# Recognising a Mammaliicoccus DUF2750 protein with a minibinder

A tryptophan, set among leucine, isoleucine and methionine side chains, is the landmark of the binding site on the DUF2750 domain-containing protein from Mammaliicoccus. The site also takes in an exposed strand, several loops and acidic helices. Its partner here is a 63-residue minibinder.

Target sequence: MAIQDMSMFKQILAKEKFYVVLIDRKILRDENTDNRLIWSKKEFAESYLKEFNITQYDKIMELDLDRFVTYEMDDILDEEDKFIIEKYENNKGIELEAISFIEEIMSELDDIRIDEFAEDICYESYVYGLTVKGQKQFIIVSEEDASLPNMMTVWSTRKLAEKVQRDDFEEYDIIEVETEVFEEWLEDLKQENIALGINLKSGMIGTITDPKAVLKAMPC

Starting binder: NEIEIDLSKIGAVFLANVYKRLVFFANGGNLKAVKDAFGDDDDEDEVIRRIVSKLRVYTRLFN

Backbone model:
């Protein structure tokens, strides 16, 4: 059975979160394997704690996927680290390579977000961005050494752009372009090696994608 | 008509996360590449400052 077909994978993907138990501010590990225990639902972690009579713990902690990838993976996970997923009651759980598992979920989440962005801009007929006051030009982030693609930040709704503008770009304006015009840009963006940051949120890693992926996903 | 933006007016954490995601994207969705690029430096403020120093933000007109 492919991992993306498993119910726990679908649950974590749909809720964009998973659960751990903290004891002394550390993630609870399986005694036999020393691998970190995670669950797709809080109730499953609760069942584990009850079954194993674990009463001295700090909390069951919900981990948001975007936050985990943004802030916690670098400090917590090494290349060889594994998770044991869904161990509770008579369920022995599944042992998986931790980094690969997160990569698989994030890849699928990226595809979903690309589809949703492409559908939303076709339905709403506008793409939003940020600009310098008095200008009508979308903001692009670039890396000085040109070892990475440039990135244009775009949003499918004004509300999403407004949240980032208030948090990180308070002196800048929100701008929009008609989706038909934005679609014409996509080939130019690809040729110039400019990726798209779609619906990025403040403080989160989010989704960056190839302009061609957005073009392919657009139903209009 | 490119206009370079004063980075002191943009959230440093936002830029650092953009850089982290660009590394992820450029390496085909490889989280190990992200970890290798940032290392295990315990001084988070210095890491953020170093990352931001590598970035430029500007606006661009498209036809």
């Amino acid at each position: 059975m492919a991992i993306q077909d498993m119910s726990m994978f679908k649950q974590i993907l749909a809720k964009e979160k998973f659960y751990v138990v903290l004891i002394d501010r550390k993630i609870l590990r399986d005694e036999n394997t020393d691998n970190r225990l995670i669950w797709s639902k809080k109730e499953f972690a609760e069942s584990y704690l009850k079954e194993f009579n674990i009463t001295q713990y700090d909390k069951i902690m919900e981990l948001d996927l975007d936050r985990f990838v943004t802030y916690e993976m670098d400090d917590i996970l090494d290349e060889e680290d594994k998770f044991i997923i869904e161990k509770y009651e008579n369920n022995k759980g599944i042992e998986l390579e931790a980094i690969s598992f997160i990569e698989e979920i994030m890849s699928e989440l990226d595809d979903i977000r690309i589809d949703e962005f492409a559908e939303d801009i076709c339905y709403e007929s506008y793409v939003y961005g940020l600009t310098v006051k008095g200008q009508k030009q979308f903001i692009i982030v670039s890396e000085e050494d040109a070892s990475l693609p440039n990135m244009m930040t775009v949003w499918s709704t004004r509300k999403l752009a407004e949240k980032v503008q208030r948090d990180d770009f308070e002196e800048y304006d929100i701008i929009e372009v008609e989706t038909e015009v934005f679609e014409e840009w996509l080939e130019d963006l690809k040729q110039e090696n400019i990726a798209l940051g779609i619906n990025l949120k403040s403080g989160m890693i989010g989704t960056i994608t190839d302009p061609k992926a957005v073009l392919k996903a657009m139903p209009c | 008509n490119e206009i370079e933006i004063d980075l002191s007016k943009i959230g440093a954490v936002f830029l650092a996360n953009v850089y982290k995601r660009l590394v992820f994207f450029a390496n085909g969705g490889n989280l190990k590449a992200v970890k290798d690029a940032f290392g295990d430096d315990d001084d988070e403020d210095e890491v953020i400052r170093r990352i931001v120093s590598k970035l430029r933000v500007y606006t661009r007109l498209f036809n």

The tryptophan, target W185, meets binder F62. The binder's strand pairs with the target's through backbone hydrogen bonds, while its first two helices and N-terminal loop cover neighbouring surfaces. All structures and shifts in binding described here come from computation, and none has been checked by experiment. Each trial makes a mutation in the parent, the best design up to that point.

## The first helix and the paired strand

The first trial is F14Y, in the binder's first helix, where the phenyl ring nestles among target V164, D168, F169 and L200. Computed binding goes down sharply, and F14 stays. The variant cannot be placed on the target with confidence, so its contacts are unknown. The pocket plausibly lacks either room or a hydrogen-bond partner for the added hydroxyl.

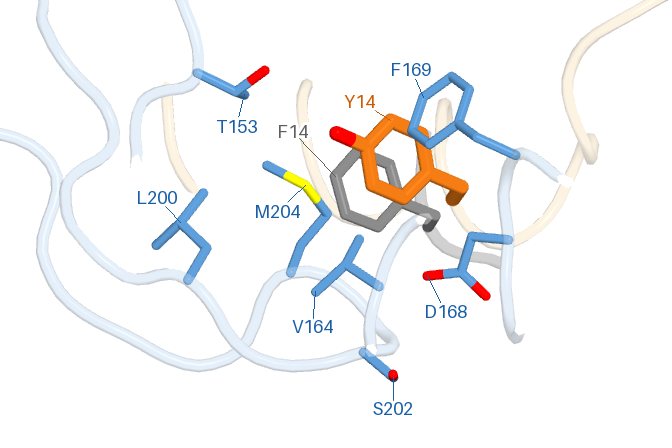
F14Y near target V164, D168, F169 and L200, with the old side chain gray, the new one orange and target residues blue. Here and below, any dashes link polar atoms that lie close in one sampled model; the text goes by what most predictions agree on, which may be fewer bonds.

Y58I alters a binder strand residue that holds target I140 through a backbone hydrogen bond. The mutation is predicted to be harmless but brings no clear gain, and is not kept. Isoleucine preserves the bond and adds side-chain contact with I140, while binder I3 loses touch with target Q135. Backbone pairing, which either residue supplies, probably matters most here.

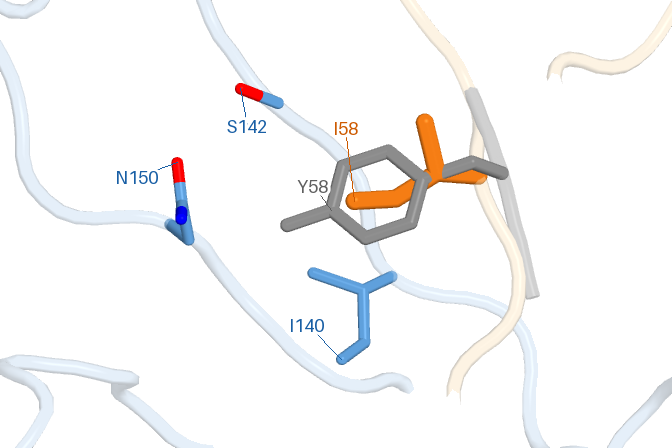
Y58I beside target I140, S142 and N150.

## Facing the target's acidic helix

R21A removes a well-connected arginine from the binder's first helix. It forms a salt bridge with target D110, hydrogen-bonds to the backbone of G206, and lies against I205, G206 and I208. The variant outperforms the parent in silico by a wide margin and replaces it. Alanine touches only target I208. The likely explanation is that confining a long, charged side chain beside these isoleucines costs more than its polar bonds repay.

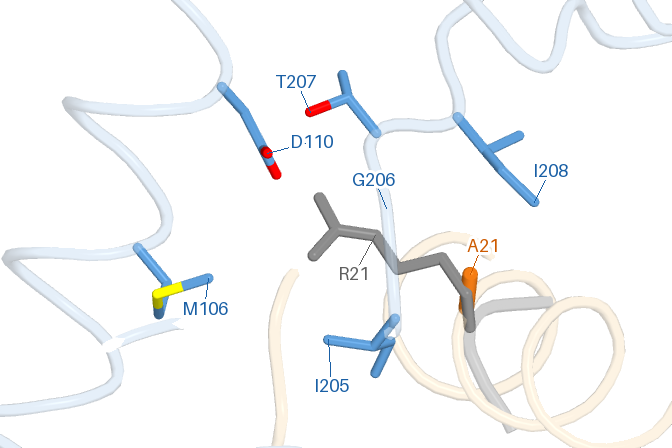
R21A with target D110, I205, G206 and I208.

In the binder loop after that helix, N30S changes a residue that only grazes target E103. Computed binding goes up, and the serine is carried forward. It too makes only marginal contact with E103; elsewhere, binder F62 gains target I194 and binder L31 loses target I99. These contacts do not explain the gain, though serine may suit the loop's shape better.

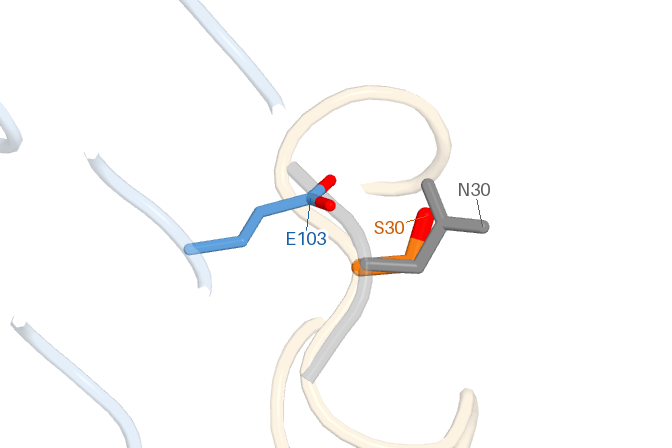
N30S next to target E103.

A21R puts arginine back into this new parent, where binder A21 rests on target I208. It is predicted to be very harmful, so alanine remains. The arginine makes salt bridges to target D66 and D110, contacts I205 and I208 and bonds to the G206 backbone, but also approaches the positive charge of target R113. Binder N17 loses its hydrogen bond to target G203, and binder V18 its contact with target V141. Bulk seems to unsettle the helix, and repulsion may add to the cost.

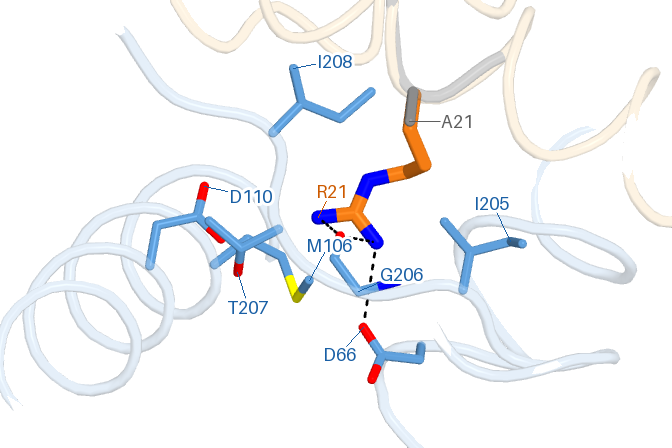
A21R among target D66, D110, I205, G206 and I208.

## The hydrophobic face of the first helix

V18G strips away a binder side chain that sits against target V141 and M151. Computed binding falls steeply, and the parent keeps valine. No reliable bound arrangement emerges for the variant. Glycine would be expected both to leave a cavity between nonpolar surfaces and to loosen the helix, and this trial cannot separate the two effects.

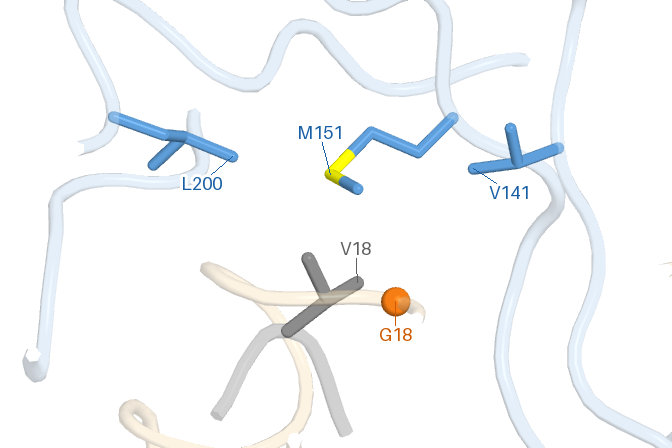
V18G opposite target V141, M151 and L200.

One position along, Y19L replaces a tyrosine that leans on target L148. The variant underperforms in silico and is set aside. Leucine only brushes target E143 and L148. Among other shifts, binder K20 loses its hydrogen bond to the backbone of target T70. The longer, flatter ring probably reaches the target loop in a way leucine cannot.

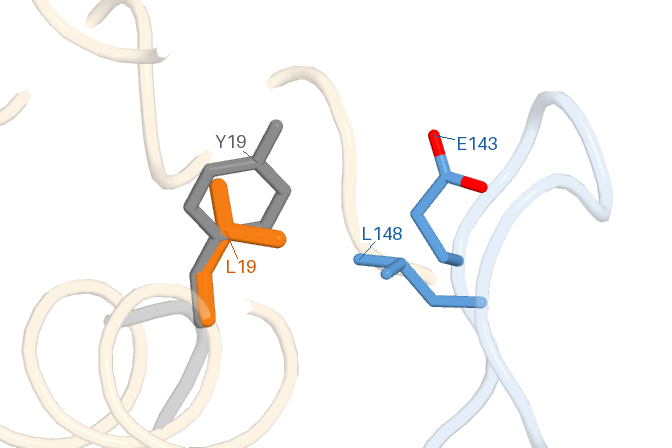
Y19L near target E143 and L148.

F25V shortens a binder residue whose ring spans target P149, A195, I208 and T209. Computed binding goes down, and F25 is retained. Valine keeps only the contact with I208. It apparently covers too little of this broad patch, and its branching close to the backbone is also less suited to a helix.

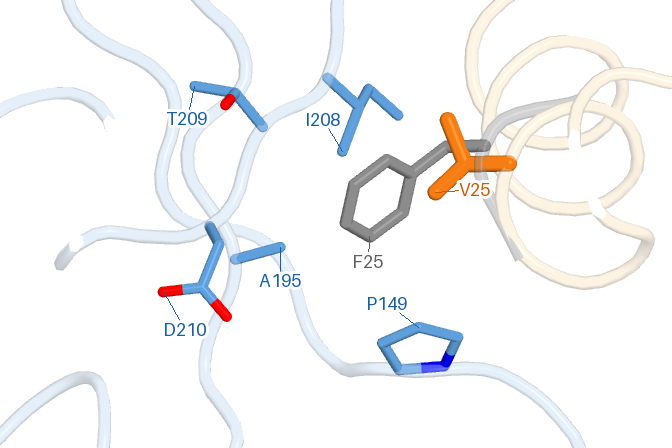
F25V over target P149, A195, I208 and T209.

## Polar contacts on the strand and helix

R60A targets a binder strand residue that pairs with the backbone of target F138, lies against I140 and forms a salt bridge with E192. Computed binding is essentially unchanged, and the parent stands. Alanine is left in faint contact with target Q137, F138 and I140. The salt bridge seems to contribute little overall, perhaps because water satisfies both charges nearly as well.

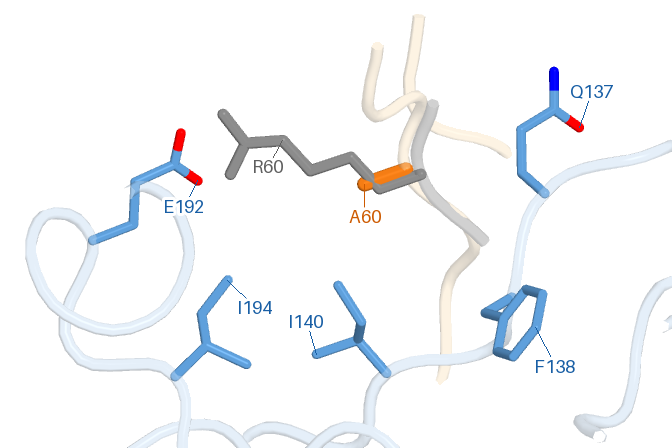
R60A with target Q137, F138, I140 and E192.

In the first helix, N17H exchanges an asparagine that hydrogen-bonds to the backbone of target G203 and touches M204. The mutation is predicted to be strongly harmful and is dropped. Histidine presses against target T70, Y71, G203 and M204, but the hydrogen bond is gone. Its larger ring presumably cannot reproduce the amide's geometry, so wider contact comes at the price of an unpaired backbone group.

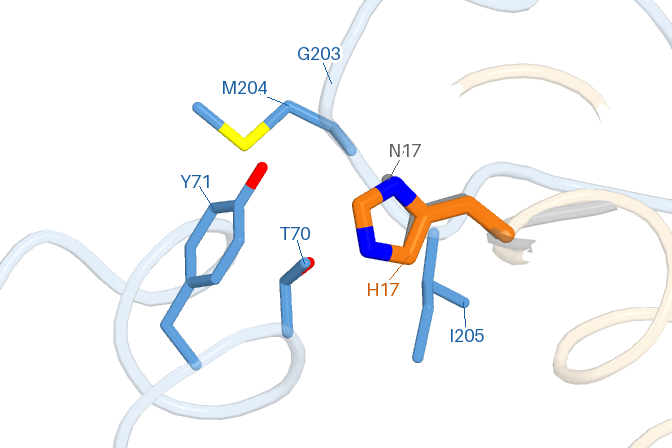
N17H between target T70, Y71, G203 and M204.

## The nonpolar surface around target V69

L31R introduces a charge in the binder's second helix, where leucine fits among target V69, M73, I102 and E103. This variant badly underperforms in silico, and L31 stays. Arginine keeps the backbone hydrogen bond to target E103, adds a salt bridge with D74 and a hydrogen bond to the V69 backbone, and trades contact with I102 for I99. Those bonds probably fail to repay the cost of drawing a charge out of water into a largely hydrophobic pocket.

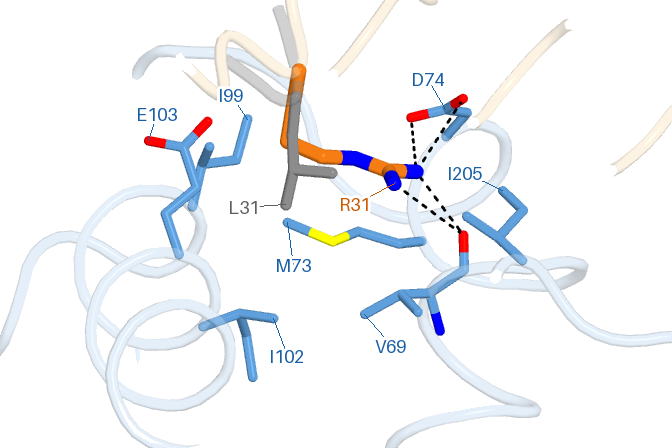
L31R among target V69, M73, D74, I99, I102 and E103.

A21Y places a large, uncharged ring where the binder's alanine touches only target I208. Computed binding drops far below that of the parent, which is kept. Tyrosine contacts target V69, I205, G206 and I208, while binder K20 leaves target I205 and pairs with target D74. Since tyrosine and arginine both fare much worse than alanine, size is a likelier common cause than charge.

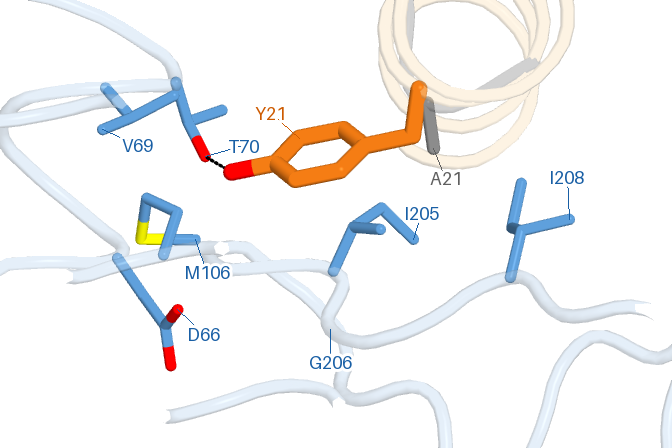
A21Y beside target V69, I205, G206 and I208.

## Contacts with the target's loops

I5L moves the branch point of a side chain in the binder's N-terminal loop, where isoleucine lies against target V132, I139 and Y172. The mutation is predicted to be helpful and joins the parent. Leucine has the same partners, and the backbone of binder D6 gains a hydrogen bond to target Y172, although binder T59 loses contact with target F138 and I139. Leucine's shape may let the loop settle more closely on the target.

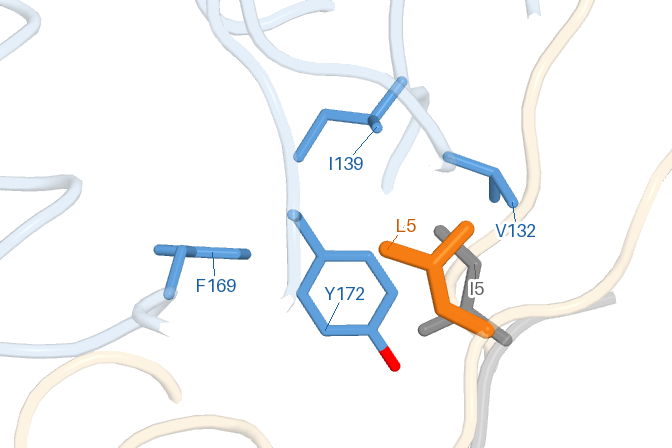
I5L against target V132, I139 and Y172.

A26L enlarges a residue of the binder's first helix that scarcely reaches target L148 and P149. The variant performs about as well as the parent in silico and is not adopted. Leucine merely skims target S147, L148 and P149, while binder L22 picks up contact with target L148. The position appears to lie at the rim, with no pocket for the extra bulk to fill.

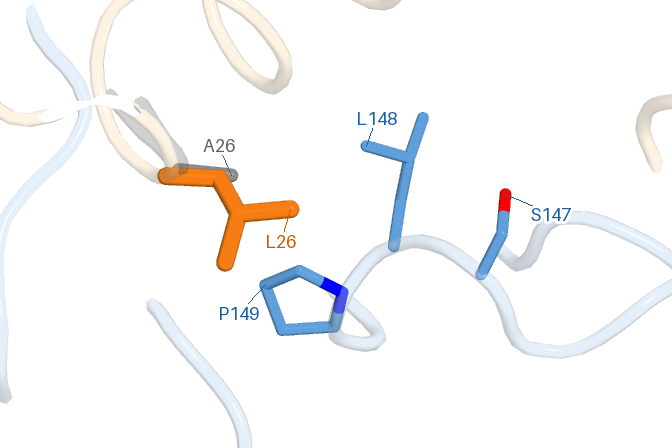
A26L alongside target S147, L148 and P149.

T59R lengthens and charges a binder strand residue that now touches only target Q137. Computed binding goes down heavily, so threonine stays. The modelled complex is too uncertain to give contacts. Threonine favours strand geometry, and arginine may weaken the pairing or find no room beside it, but the cause remains unresolved.

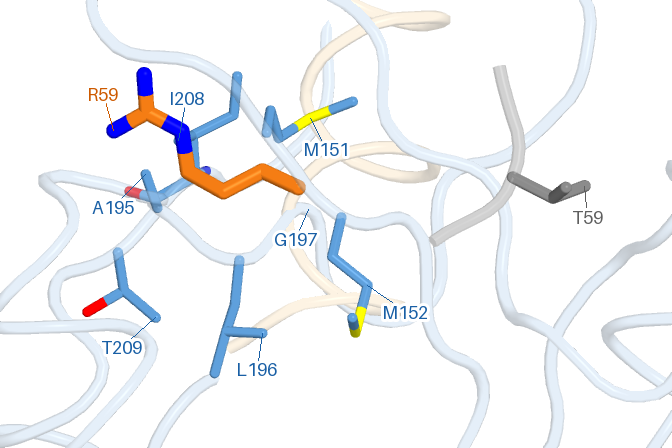
T59R, with the variant laid onto the parent's pose, shown with target M151, M152, A195, I208 and T209.

## The interface as a whole

The best design is I5L+R21A+N30S, which far outperforms the starting binder in silico.

Final binder: NEIELDLSKIGAVFLANVYKALVFFANGGSLKAVKDAFGDDDDEDEVIRRIVSKLRVYTRLFN

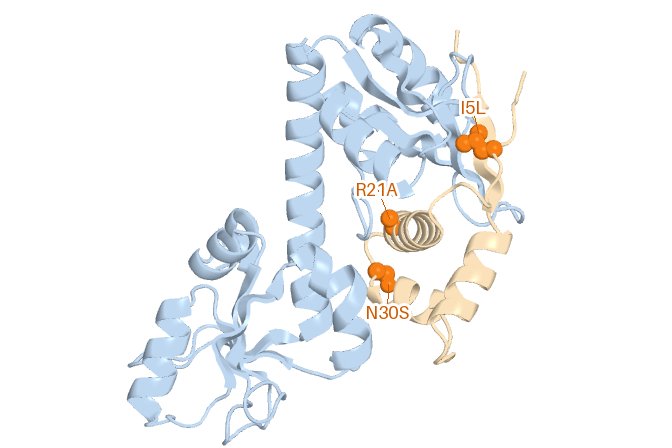
The final complex, with the target pale blue, the binder pale orange and the side chains changed by I5L+R21A+N30S as orange spheres.

The predictions favour a first helix with closely fitted side chains. That means phenylalanine at binder position 14 for the pocket of target V164, F169 and L200, valine at 18 against target V141 and M151, and aromatic rings at 19 and 25 to reach target L148 and the patch around I208. Binder position 17 does better with asparagine, which can bond to the target backbone, and position 21 with a residue as small as alanine.

Elsewhere on the binder, they favour leucine at 31 for the hydrophobic pocket by target M73, leucine at 5 against target Y172, and serine at 30. The binder strand pairs along target F138 to S142 and leads F62 to target W185, a contact that these trials leave untested. Binder positions 26, 58 and 60 tolerate the substitutions tried, whereas 59 prefers threonine to arginine.

The changes to avoid in the binder are a hydroxyl on the ring at 14, histidine at 17, bulk at 21, smaller side chains at 18, 19 or 25, and arginine at 31 or 59. On this target, added salt bridges are not predicted to make up for a side chain that fits poorly.